Engineer: The target is small ribosomal subunit protein uS5 from Clostridium botulinum.

Target sequence: MRIDPSTLNLKEKVVHINRVAKVVKGGRNFRFSVLVVVGDEAGHVGVGTGKSIEIPEAIRKAIEDAKKNIVEVKTVGTTVPHDIIGKFGKGEVLIMTAKEGTGVIAGGPVRAVLELAGLKDVRAKSKGSNNPTNMVNATIDGLARLRTVEDIAKLRGKTVEEILG

Starting binder sequence: GDDDEEIEELMKTIEKILKFLQELAKDASEEAREELRIIEELFRKAKKENREEAFEEVLEAAQKFIILFFNEKSEKKEQ

Folding the sequences together gives this model.
Amino acid sequence: MRIDPSTLNLKEKVVHINRVAKVVKGGRNFRFSVLVVVGDEAGHVGVGTGKSIEIPEAIRKAIEDAKKNIVEVKTVGTTVPHDIIGKFGKGEVLIMTAKEGTGVIAGGPVRAVLELAGLKDVRAKSKGSNNPTNMVNATIDGLARLRTVEDIAKLRGKTVEEILG
Amino acid sequence: GDDDEEIEELMKTIEKILKFLQELAKDASEEAREELRIIEELFRKAKKENREEAFEEVLEAAQKFIILFFNEKSEKKEQ
């Protein structure tokens, strides 16, 4: 189910701008592709892209696209509930728990996602592709699949105490 | 020839971007305005060299500036 972006206090970060040549009659025409991450720093984050011959319009389109792709990120305190590997295309991002005070240890594109999701203490390592789009989407894939012990208990019809043993 | 047409289109694109950056700079810090002057100087040098690679370097610098400035402005919304 799609999360309604109008209920969220979203911030935006531009992660990457790329020039794209468009072959047209009589030569080349240039467009820009912009990668944007949006998030409320409280468990919601999304990624989008936008293309235009004008960068301001490409950014606006990317933000609107990102708002359509918001996922919920489950957390425990300031970190993730467990380690996970997110994947997208050739991108793989290992996301790991961290102790309070560690901070966000990640490369730029991945860091933008983690910070906008509201994580304060987390480590991440990108494997495979260095393409910012793959890295960001892989991170979101991983974050979207995080589950708390409470989530697991509800799915199994048990209490948290029963799951923990 | 074809090189001249591509260089002219790239130059035209950079001119539009610099106009956009100049608008951004009206509300920018002195550090950001100095970065814009550096990009403008790179553009002047690129026009003198008249090579596609030189213009692409200007474009890369401008894109980097936009990313940094936009993200700085977004963070100030908290205030």
């Amino acid at each position: 189910m799609r999360i309604d972006p109008s209920t969220l206090n979203l911030k935006e970060k531009v992660v990457h701008i790329n020039r794209v040549a468009k072959v047209v009659k009589g030569g080349r025409n240039f467009r820009f592709s912009v990668l944007v991450v949006v998030g409320d720093e409280a468990g919601h984050v999304g990624v989008g892209t936008g293309k235009s011959i004008e960068i301001p319009e490409a950014i606006r389109k990317a933000i609107e696209d990102a708002k359509k792709n918001i996922v919920e990120v489950k957390t425990v305190g300031t970190t993730v509930p467990h380690d996970i590997i997110g994947k997208f295309g050739k991108g793989e991002v290992l996301i790991m728990t961290a102790k309070e005070g560690t901070g966000v240890i990640a490369g730029g594109p991945v860091r933008a996602v983690l910070e906008l999701a509201g994580l304060k203490d987390v480590r991440a390592k990108s494997k495979g592709s260095n393409n910012p789009t793959n890295m960001v989407n892989a991170t979101i894939d991983g974050l979207a699949r995080l589950r708390t012990v409470e989530d697991i208990a509800k799915l199994r019809g048990k209490t948290v105490e029963e799951i923990l043993g | 020839g074809d090189d001249d047409e591509e260089i002219e289109e790239l130059m035209k694109t950079i001119e539009k971007i610099l106009k956009f950056l100049q608008e951004l700079a009206k509300d920018a810090s002195e550090e950001a305005r100095e970065e814009l002057r550096i990009i403008e100087e790179l553009f002047r040098k690129a026009k003198k060299e008249n090579r596609e690679e030189a213009f692409e370097e200007v474009l890369e610098a401008a894109q980097k500036f936009i990313i940094l400035f936009f993200n700085e402005k977004s963070e100030k919304k908290e205030q």

Analyst: All the structures and outcomes here are computed predictions, and none has been measured in an experiment.

Engineer: The first trial is F20Y, in the binder's first helix. How does it fare?

Analyst: It ranks better and becomes the template, the design that carries forward. Both rings rest against target P56, and the binder's distant E78 loses a salt bridge to target K11. These contacts don't explain why the added hydroxyl helps.

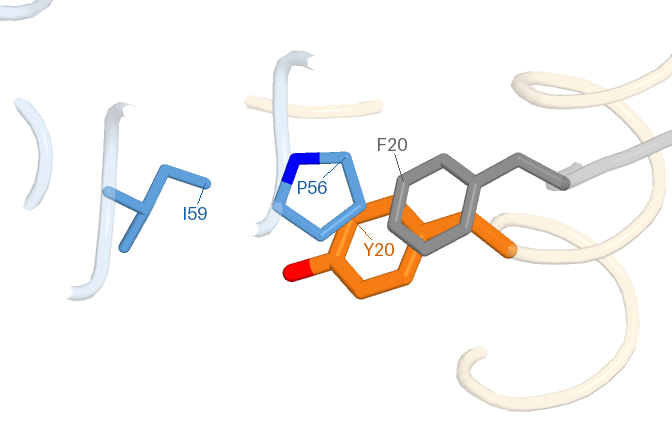
F20Y beside target P56 and I59, with the old side chain gray, the new one orange and target residues blue. In every panel, a dashed line is a polar contact in that particular model; the description keeps to bonds found in a majority of the models.

Engineer: What about Q63M with N71E, in the third helix?

Analyst: The pair ranks far better and joins Y20 in the template. M63 keeps glutamine's contact with target I17 and also reaches target F32, a nonpolar surface that plausibly suits methionine. E71 trades a hydrogen bond to the backbone of target V14 for a salt bridge with target K13. Either change could account for the gain.

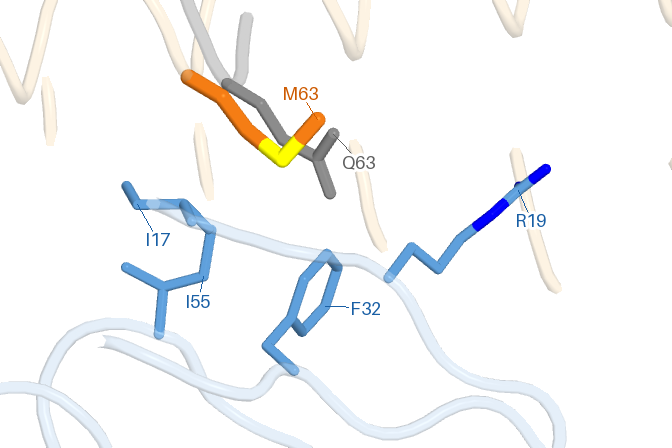
Q63M with target I17, R19, F32 and I55.

Engineer: And M63K together with E78R?

Analyst: They are predicted to be tolerated, with no gain, so the template stays. K63 loses target F32 but still lies against target I17 and hydrogen-bonds to its backbone, which may compensate. R78 gives up the template's salt bridge to target K11 and finds no lasting partner.

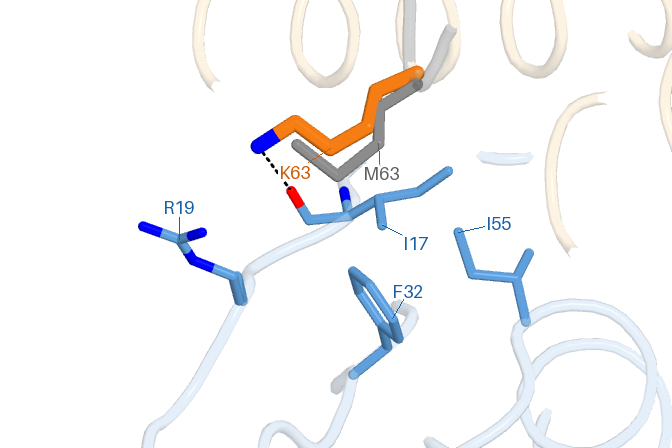
M63K with target I17, R19, F32 and I55.

Engineer: What happens with I66T and K77D?

Analyst: That design ranks far worse. Binder I66 spans target I17 and I55, whereas the smaller, more polar threonine reaches only the former. Binder K77 lies against target K11, which aspartate only grazes. Thinner hydrophobic packing is a plausible cause, though the two changes aren't separated.

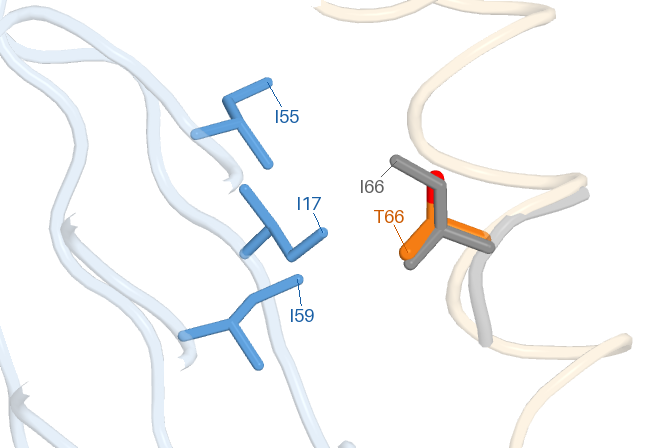
I66T near target I17, I55 and I59.

Engineer: How about L59N plus S74M?

Analyst: The combination is predicted to be very damaging. Binder L59 sits against target R19 and F32; asparagine hydrogen-bonds to the arginine but loses the aromatic ring. At binder position 74, contact shifts from target K13 to K11 and E12. The new hydrogen bond may be a poor exchange for nonpolar contact.

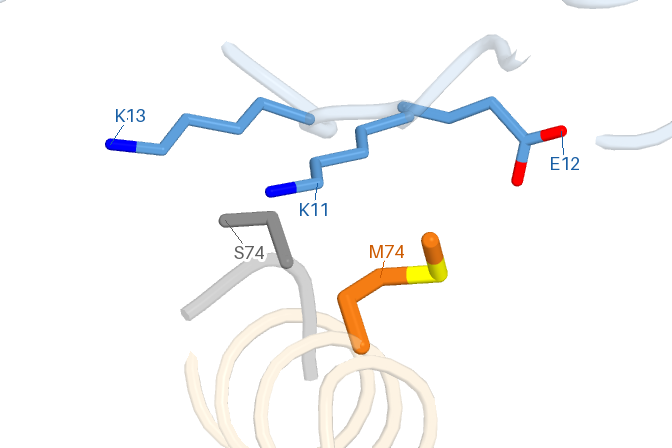
S74M alongside target K11, E12 and K13.

Engineer: And S74M by itself?

Analyst: It ranks worse. Methionine keeps serine's contact with target K13 and adds target L116, so the contacts alone don't explain the drop. The previous trial falls further, which suggests that L59N carries its own cost.

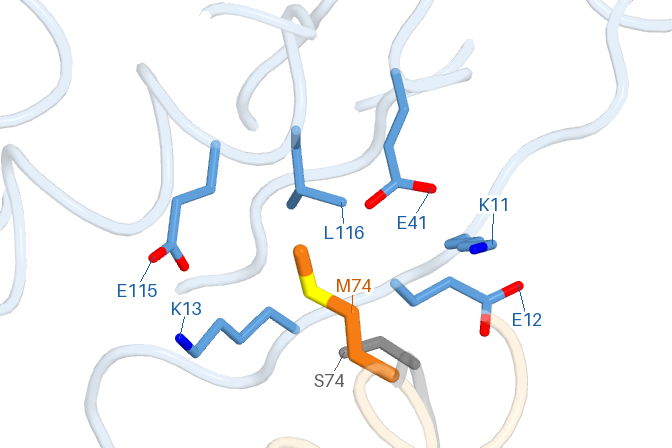
S74M among target K11, E12, K13 and L116.

Engineer: Back in the first helix, what does E9Q do?

Analyst: It ranks about level with the template and isn't kept. Both side chains lean on target F30, and glutamine adds a hydrogen bond to the backbone of target R28. The negative charge appears dispensable here.

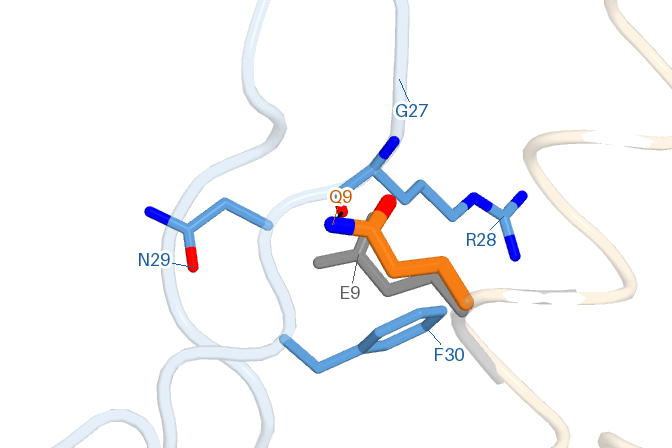
E9Q beside target G27, R28, N29 and F30.

Engineer: What about E6Q with K16R?

Analyst: These are predicted to be tolerated, leaving the template as it is. Q6 loses glutamate's salt bridge to target R28, while binder residue 16 only brushes target E54 as either lysine or arginine. That salt bridge seems to contribute little.

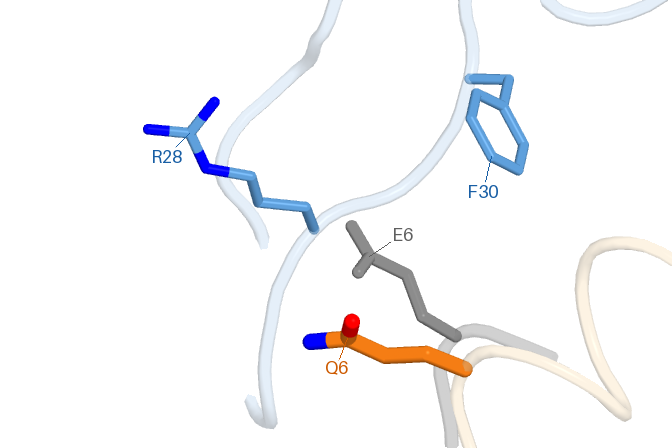
E6Q near target R28 and F30.

Engineer: Suppose Y20F and M63Q restore the starting residues, alongside E78Y.

Analyst: The result ranks worse. F20 keeps the template's contacts with target P56 and I59 and adds I55, but Q63 loses target F32, and Y78 has nothing to replace the salt bridge to target K11. This fits a preference for Y20 and M63 without singling out any one change.

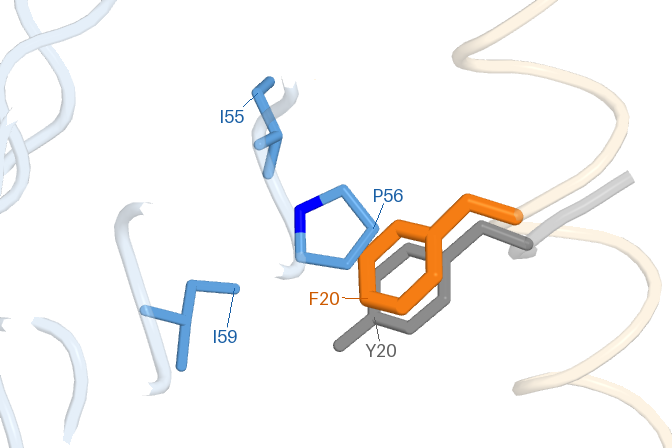
Y20F with target I55, P56 and I59.

Engineer: How do L59A, F70L and E78K fare together?

Analyst: They rank far worse. A59 loses leucine's hold on target R19 and F32. L70 still meets target V14 but, unlike phenylalanine, misses target I59. K78 only skims target K11, with the salt bridge gone. Shrinking two hydrophobic side chains probably leaves the interface underfilled, although the charge reversal could contribute.

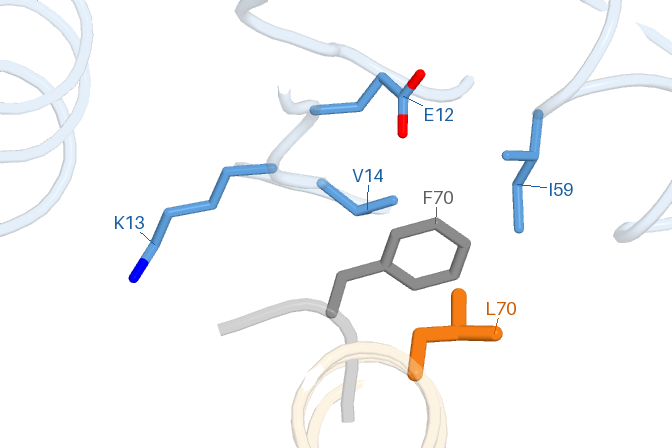
F70L with target E12, K13, V14 and I59.

Engineer: What about K12A on the binder?

Analyst: The ranking is essentially unchanged, and the template keeps its lysine. Neither residue makes a persistent contact with the target, which probably explains the indifference.

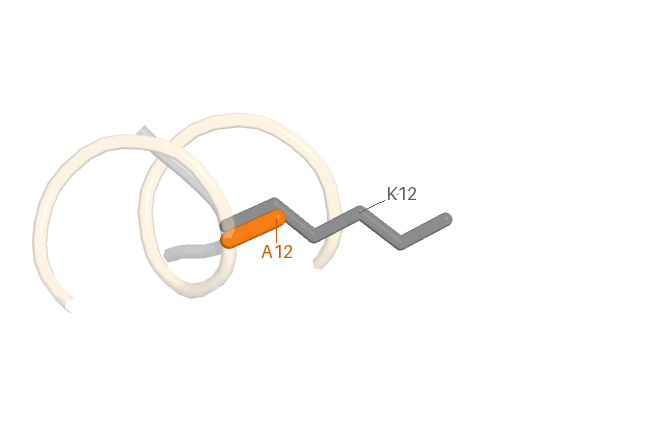
K12A, with no target residue near enough to be drawn.

Engineer: And I67Y combined with F70L?

Analyst: That is predicted to be severely damaging. In the template, I67 lies against target V14 and I17, and F70 against target V14 and I59. The variant can't be placed reliably on the target, so its contacts are unknown. Tyrosine might crowd position 67 while leucine underfills 70, but that is conjecture.

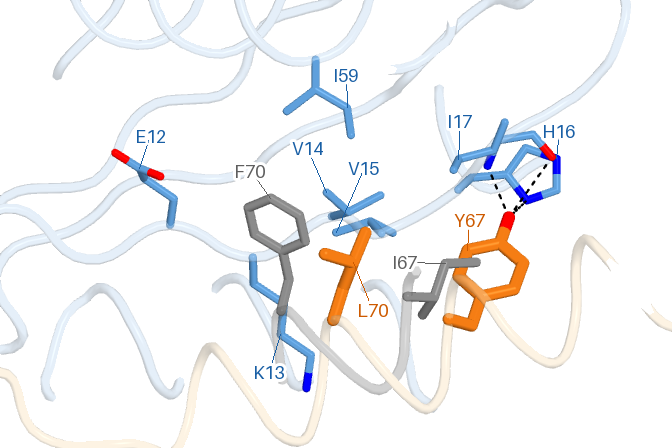
I67Y and F70L with target V14, H16, I17 and I59.

Engineer: What comes of K16L with E71R?

Analyst: This trial ranks far worse, again without a trustworthy binding arrangement. The template's K16 hardly reaches target E54, whereas its E71 pairs with target K13. Arginine would put a positive charge by that lysine, so repulsion is a reasonable guess, though K16L may also matter.

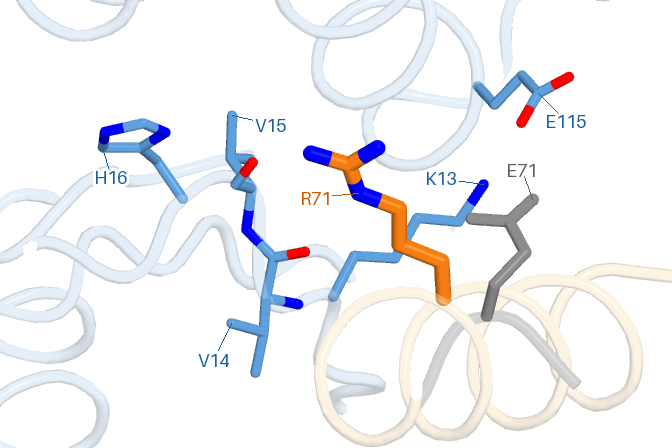
E71R, laid onto the earlier design's pose, near target K13, V14, H16 and E115.

Engineer: And K16R with E71M, at the same positions?

Analyst: They rank worse. R16 only grazes target I53 and E54. M71 stays against target K13 but loses the salt bridge, along with an unfavorable closeness of like charges to target E115. Since K16R is tolerated alongside E6Q, the likelier cause is the missing polar interaction at 71.

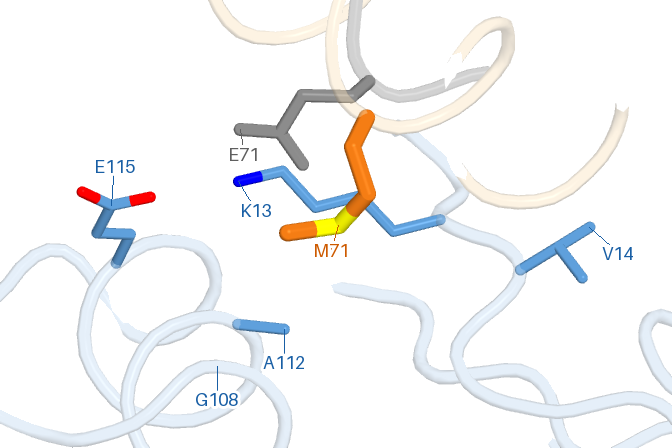
E71M near target K13, V14, A112 and E115.

Engineer: What if Y20F accompanies S74M?

Analyst: The design ranks far worse. F20 still touches target P56 and I59, and M74 again adds target L116, but binder E71 loses its salt bridge to target K13. The drop exceeds that of S74M alone, which supports tyrosine at 20.

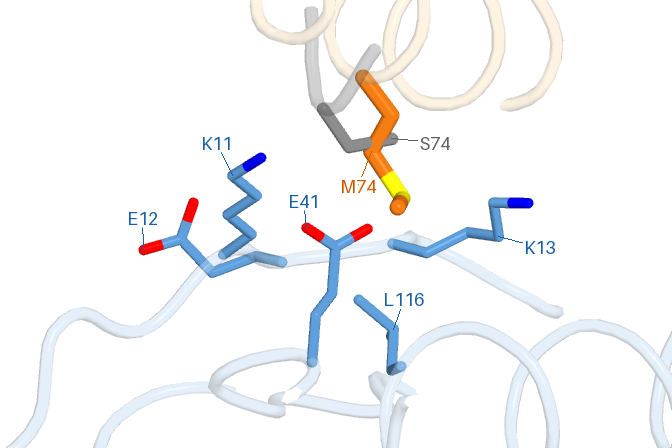
S74M with target K11, E12, K13, E41 and L116.

Engineer: How about F70Y, E71N and E78R?

Analyst: Together they are predicted to be advantageous, and they enter the template. Y70 keeps the ring's contacts with target V14 and I59, and now also touches and hydrogen-bonds to target E12. N71, the starting residue, exchanges the salt bridge with target K13 for a hydrogen bond to the backbone of target V14. R78 rests on target K11 without glutamate's salt bridge, pairing instead with target E41, formerly a nearby like charge. Binder S74 also regains a hydrogen bond to the backbone of target E12. Better polar matching may explain the gain, but the credit belongs to the set.

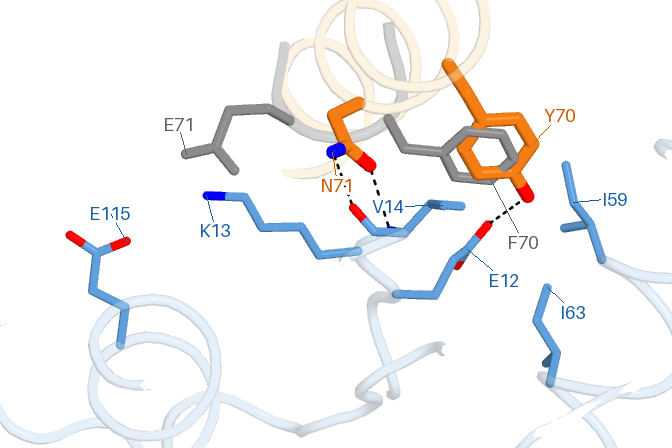
F70Y and E71N with target E12, K13, V14 and I59.

Engineer: Which design is best overall?

Analyst: That one, which ranks far better than the start and has a confidently predicted interface. Its net changes are F20Y, Q63M, F70Y and E78R.

Final sequence: GDDDEEIEELMKTIEKILKYLQELAKDASEEAREELRIIEELFRKAKKENREEAFEEVLEAAMKFIILFYNEKSEKKRQ

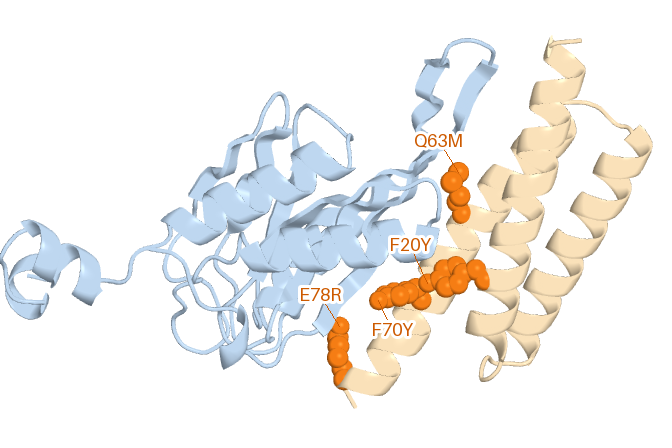
The final complex, with the target pale blue, the binder pale orange and side chains that differ from the start as orange spheres.

Engineer: So what does this target want from a binder?

Analyst: The predictions favor full hydrophobic coverage of target V14, I17, F32, I55 and I59. The binder's third helix supplies it through L59, M63, I66, I67 and an aromatic ring at 70. From the first helix, E9 and L10 cover target F30, T13 and I17 meet target F32, and residue 20, preferably tyrosine, sits on target P56.

Around that core, they favor matched polar groups: binder Y70 with target E12, asparagine or glutamate at 71 for the target's V14 backbone or K13 respectively, and serine over methionine at 74. Binder E56 pairs with target R19, and R78 with target E41, though the latter pairing depends on the accompanying changes. Binder positions 6, 9, 12 and 16 appear more forgiving.

The predictions disfavor designs with smaller or more polar replacements for L59 and I66, leucine at 70, tyrosine at 67, or arginine or methionine at 71, although all that evidence comes from combined changes. Extra contact alone, as S74M shows, does not ensure a better ranking.